# Substitutions in a nanobody against an HscB domain

The target was a plant co-chaperone HscB C-terminal oligomerisation domain-containing protein, and the binder a 125-residue nanobody. Each chain is numbered sequentially, without an antibody numbering scheme. All structures and effects on binding described here came from computation, not experiment.

Target sequence: MQLEGAHVDEEQTVSDPELLAEIMEIREAVEEVANPPALQQIQFQVKGSLDHWSKSFENAFKKRKFKEAITSIQRMTYYSRINEEIMRKL

Starting design: QVQLQESGGGLVQPGGSLRLSCAASGFTFSDYAMGWFRQAPGKEREFVAASFQLIDITNYADSVKGRFTISTDNAKNTVYLQMNSLNSGDTAVYYCAAVNILGVLVDDGDVEEYWGQGTQVTVSS

The predicted pose of the binder on its target:
Amino acid sequence: MQLEGAHVDEEQTVSDPELLAEIMEIREAVEEVANPPALQQIQFQVKGSLDHWSKSFENAFKKRKFKEAITSIQRMTYYSRINEEIMRKL
Amino acid sequence: QVQLQESGGGLVQPGGSLRLSCAASGFTFSDYAMGWFRQAPGKEREFVAASFQLIDITNYADSVKGRFTISTDNAKNTVYLQMNSLNSGDTAVYYCAAVNILGVLVDDGDVEEYWGQGTQVTVSS
């Protein structure tokens, strides 16, 4: 049983580098933007992504493709964290 | 150990209402996606409704939207299905299901799905 392996596995469950790059870009934009209208524009995009993955969850869950449903939840978690950050700045 | 027990099924007239309950034990309720499925004789088990409280997800099959409502009571570790405007197409055995969302996401564990034994709903004309 490796202690380091357990710690690393928590941080590396996502294997989609294009998604991670998108998330980083959105977080950088939220960090740089100070005015509310610009933040609200980013929020609109983030909420669109949340809606997309919510529908993906629904489709996977109803087909009992539970691994795919869980992947959708993982995606939503990233966008939900961004939305919380935006809400704190507004 | 995770256990699910459905109740509240029965005989009802068309247009009537029933509320199903699913009592869960052996887990933290909010860590799981909870769902209702149903199976009529000679048909595949089909999705009815699902809920995952951690991120406030609820969804319904098209055939039940507007008539059925899934809800939860965390203090009782129970998920409900309120069924209104019932018709003969709703006759089925209804099953509660639980899927270990956080166990997979946090611990990279295998997907586990748990099912109750089912409760019969019969809509007779």

The starting design sat against a largely helical surface. Binder A33, F37, F47, A50 and V99 surrounded target F61. In CDR2, F52, I55 and I57 covered target F57, I73 and M76, while CDR3 residues I101, V104, L105 and V111 gathered around target I70. Framework W115 met target R64, which also lay near the like charge of binder R45.

## V104P

Applied to this binder, V104P was predicted to be neutral for binding. The CDR3 valine had rested against target I70, whereas proline found no steady partner. Binder L105 also left I70, but V111 gained target F66, perhaps compensating. The starting design was kept.

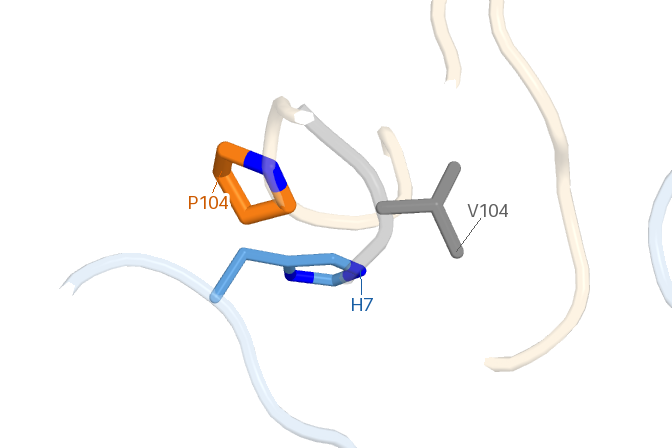
V104P near target H7, with the old binder laid onto the new pose; the old side chain is gray, the new one orange and target residues blue. These views use one predicted model apiece and draw its polar contacts as dashes; the description keeps to bonds found in a majority of the models.

## A33M

A33M was expected to lower affinity. The CDR1 alanine had touched target F61, and with methionine the complex could not be modelled reliably. A long side chain may fit poorly beside that ring. Alanine stayed.

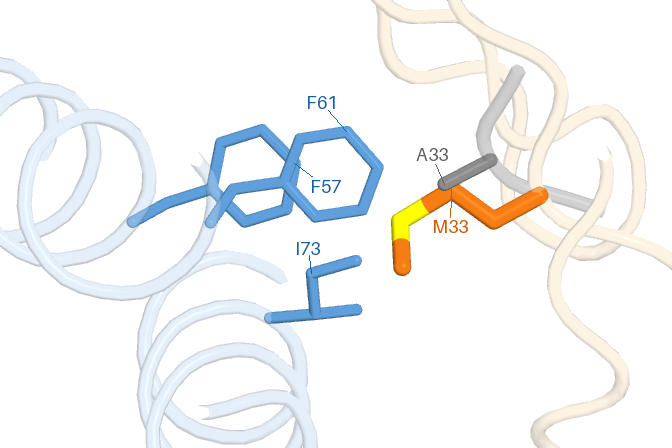
A33M with target F57, F61 and I73.

## A33G+A50R+V106S+E113G

The predicted effect of A33G+A50R+V106S+E113G was a reduction in binding, and the set was dropped. Binder A33 and A50 had contacted target F61, E113 had contacted F66, and V106 had no steady partner. No dependable pose emerged. Placing a bulky, charged arginine beside F61 could be costly, but no single substitution can be blamed.

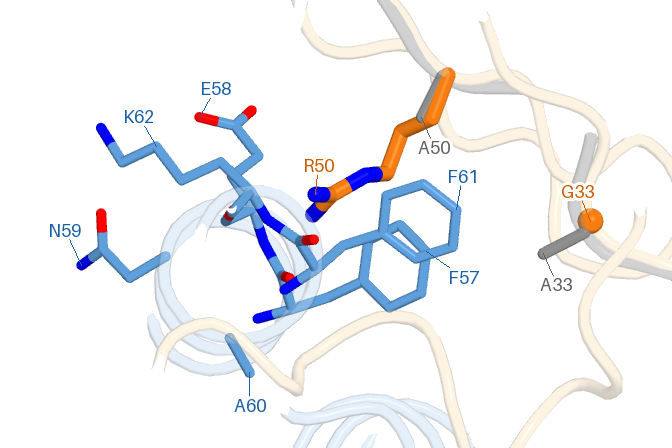
A50R and A33G near target F57, E58, F61 and K62, with the mutant laid onto the earlier pose.

## V99T

Mutant V99T had far lower predicted affinity than the best design so far and was discarded. The CDR3 valine had nestled against target F61 and F66; the mutant gave no trustworthy pose. Threonine has almost the same shape but replaces a methyl with a hydroxyl, which suggests that this aromatic patch needs a nonpolar partner.

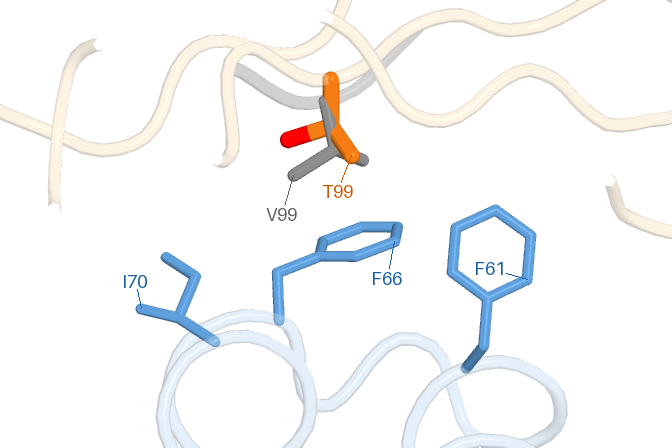
V99T with target F61, F66 and I70.

## T58P

Versus the best design so far, T58P was predicted to bind about equally well. Neither residue at this CDR2 position held a target contact. The pose shifted: binder I55 reached target T77 and binder N59 hydrogen-bonded to the backbone of target S54, while I57 lost target F57. These changes may have cancelled out, and threonine was retained.

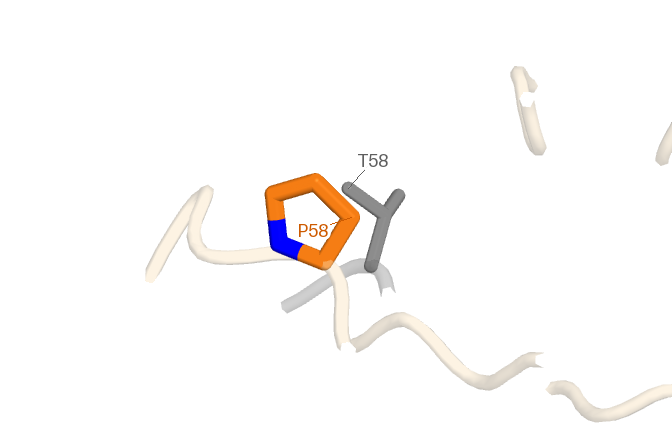
T58P, with no target residue close enough to be drawn.

## I55L

I55L was predicted to be beneficial for binding. Leucine preserved the isoleucine's contacts with target I73 and M76 and added T77. The two side chains are equal in size, but leucine branches farther from the backbone, which probably let it cover more of the helix. This mutant became the best design so far.

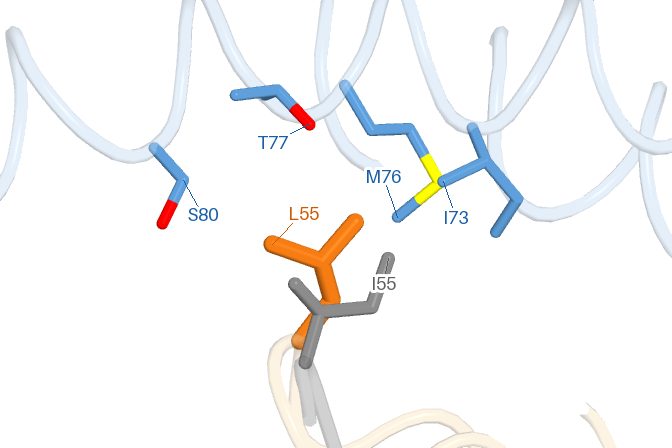
I55L with target I73, M76, T77 and S80.

## V104P on the I55L background

In this background, V104P was expected to lower affinity. Proline again gave up target I70, and binder L105 lost both I70 and Q74. New contacts from A33 to target F61 and V111 to F66 apparently fell short of compensating. The same substitution can therefore fare differently as its surroundings change. Valine stayed.

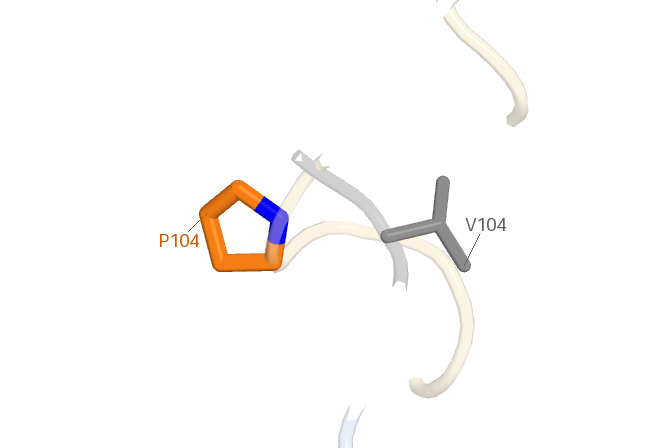
V104P, with the old binder laid onto the new pose and no target residue near enough to be drawn.

## I101L

The computed effect of I101L, judged against the best design so far, was weaker binding. Isoleucine had bridged target I70 and I73; in a shifted pose, leucine met F57, F61 and I70. Binder V104 and L105 lost I70, and L105 lost Q74, despite gains that included a backbone hydrogen bond from G109 to target K67. Leucine's different branching may have unseated CDR3, and it was not kept.

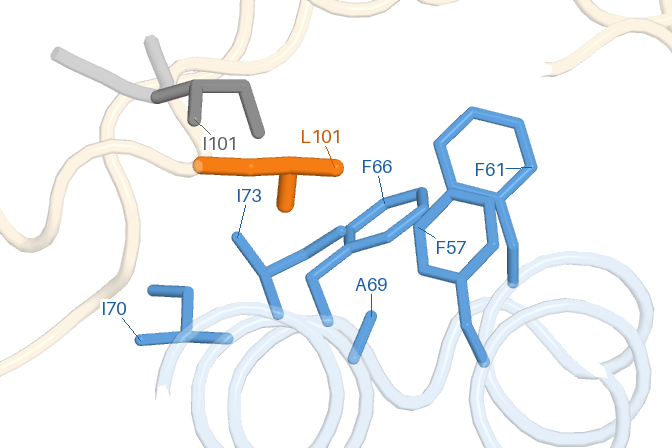
I101L amid target F57, F61, I70 and I73, with the old binder laid onto the new pose.

## N59Y

Mutant N59Y had similar predicted affinity to the best design so far. The binder's asparagine had touched target E58; tyrosine also reached F57 and hydrogen-bonded to S54. However, binder L55 lost target I73, I57 lost F57 and L105 lost I70. The larger ring seems to have traded contacts without a net gain, so asparagine remained.

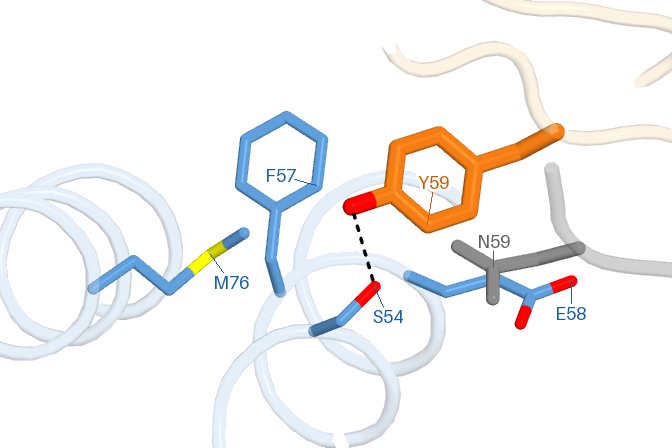
N59Y with target S54, F57, E58 and M76.

## F52P

Versus the best design so far, F52P was predicted to bind about as well. Phenylalanine had leaned on target I73, and proline, in a shifted pose, touched F57, I73 and M76. Binder L54 picked up M76 and L55 moved from I73 to target L50 and S80, while I57 lost F57 and M76. CDR2 apparently could cover this patch without an aromatic ring here, but the substitution was not adopted.

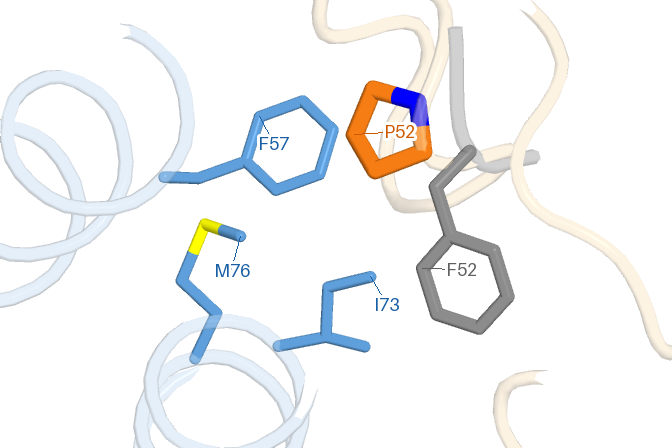
F52P with target F57, I73 and M76, with the old binder laid onto the new pose.

## I101V

Applied to this binder, I101V was predicted to improve binding. Valine retained target I70 and I73, its backbone formed a hydrogen bond to Q74, and binder V99 gained I70. Unlike leucine, valine keeps isoleucine's branch next to the backbone, and being shorter it may have let the loop settle closer. I55L+I101V became the best design so far.

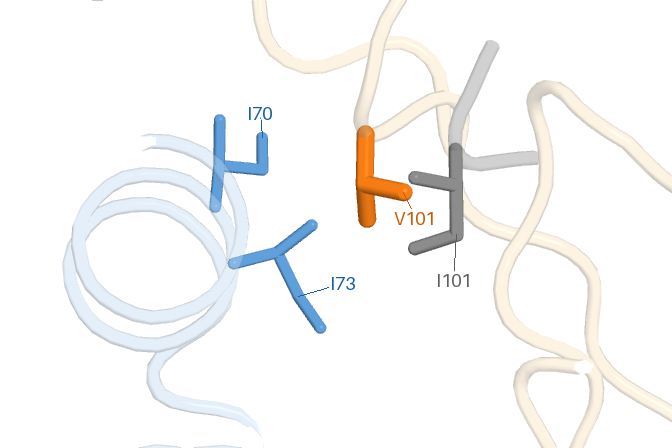
I101V with target I70 and I73.

## L105V

L105V was expected to leave affinity about the same. By now binder L105 had no steady target contact, and valine only grazed Q74. Binder A33 gained target F61 while V99 lost I70. With little apparently resting on this side chain, shortening it mattered little, and leucine was kept.

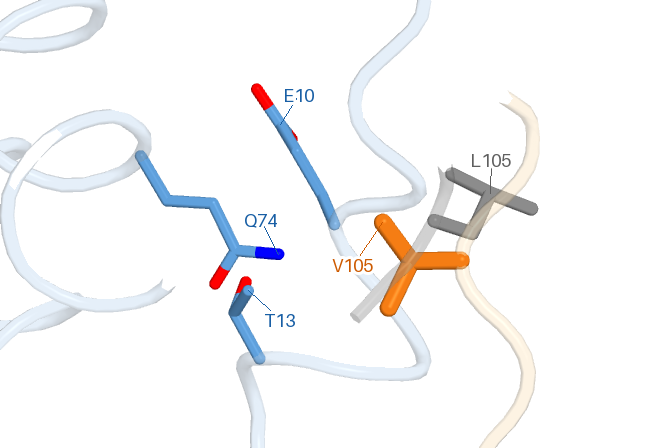
L105V with target E10, T13 and Q74.

## A33I+Q53E+L105V+G109S

The predicted effect of A33I+Q53E+L105V+G109S was an improvement, making this the best design so far. Binder A33 had been touching target F57, whereas isoleucine spanned F57, F61 and I73. V105 now met target K67 and I70. Position 53 still had no steady partner, and S109 lost glycine's faint contact with K67.

The pose shifted, with the backbones of binder G103 and V106 hydrogen-bonding to target Q74 and K67, respectively. Binder F37 gained target F66, and L55 lost I73. Better filling of the hydrophobic patch by I33 is a plausible explanation, but A33I was never tried alone, and L105V, neutral by itself, may have contributed in combination.

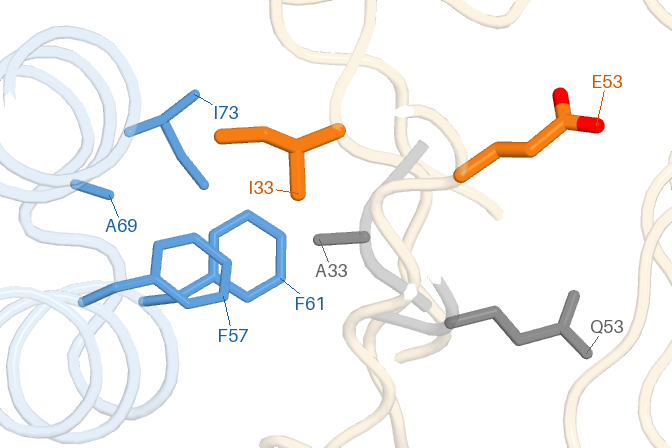
A33I and Q53E, with target F57, F61, A69 and I73.

## G35T

Mutant G35T had far lower predicted affinity than the best design so far and was set aside. The binder's glycine had just brushed target F61, and threonine left no reliable pose. The absence of a side chain probably makes room for the target's ring.

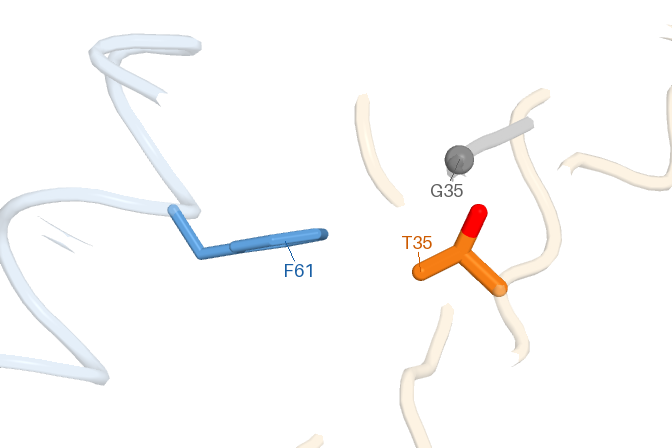
G35T with target F61.

## F52W+N59F+V104G+D107Y

Versus the best design so far, F52W+N59F+V104G+D107Y was predicted to bind far worse and was dropped. Binder W52 kept target I73, and F59 extended from E58 to F57, F61 and K62. Valine 104 had been touching target T13, but glycine only skimmed I70 and Q74; Y107 lost aspartate's slight contact with K67.

In the shifted pose, binder V99 gained target F61 and V105 gained I73, but I33 lost I73, F37 lost F66 and L55 lost M76. Added aromatic bulk may have displaced well-fitted side chains, although the individual effects cannot be separated.

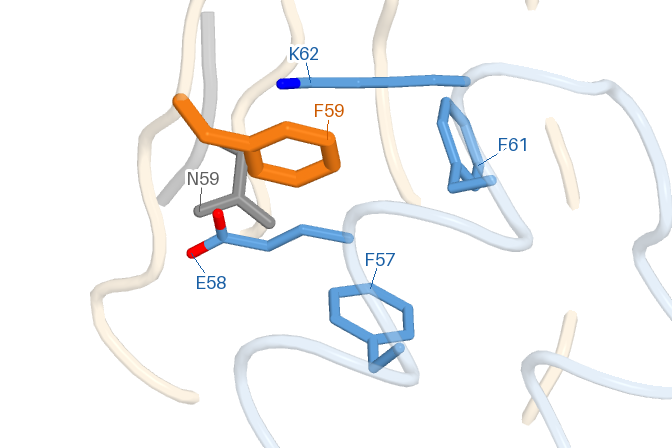
N59F with target F57, E58, F61 and K62.

## I33F

I33F was predicted to be strongly detrimental to binding, so isoleucine stayed. It had fitted among target F57, F61 and I73, whereas phenylalanine gave no credible pose. Together with A33M, this suggests a confined space that accepts alanine or a compact branched side chain, but not a long or aromatic one.

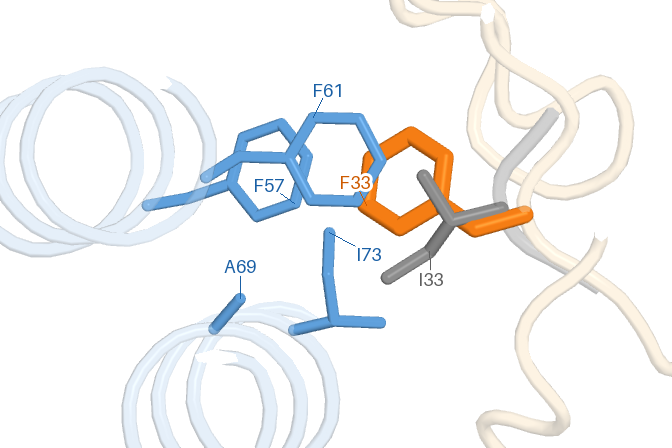
I33F with target F57, F61, A69 and I73.

## The best design and what this target wants

The best design overall carried A33I+Q53E+I55L+I101V+L105V+G109S. It was predicted to bind far better than the start, with a confidently modelled interface.

Final design: QVQLQESGGGLVQPGGSLRLSCAASGFTFSDYIMGWFRQAPGKEREFVAASFELLDITNYADSVKGRFTISTDNAKNTVYLQMNSLNSGDTAVYYCAAVNVLGVVVDDSDVEEYWGQGTQVTVSS

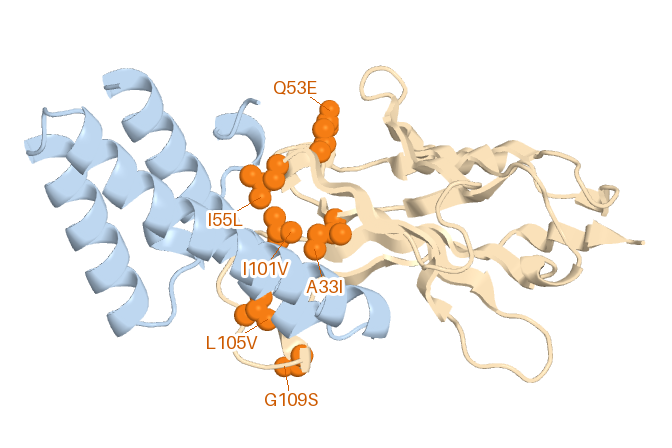
The final complex, with the target pale blue, the binder pale orange and side chains that differ from the start as orange spheres.

The predictions favor closely fitted nonpolar side chains over target F57, F61, F66, I70, I73 and M76. Around F61, that means glycine at binder position 35, a compact residue such as isoleucine at 33, and the retained A50, F37 and F47. They favor nonpolar valine at 99 against F66 and I70, valine at 101 against I73, and leucine at 55 against M76 and T77. The best model also had the CDR3 backbone hydrogen-bonding to target K67 and Q74, with V105 and V111 covering I70.

Binder positions 52, 58 and 59 tolerated the single substitutions tried, without predicted gain. The predictions argue against methionine or phenylalanine at 33, threonine at 35 or 99, leucine at 101 and, once L55 is present, proline at 104. Throughout, they favor matching the shape of the hydrophobic surface over simply adding bulk.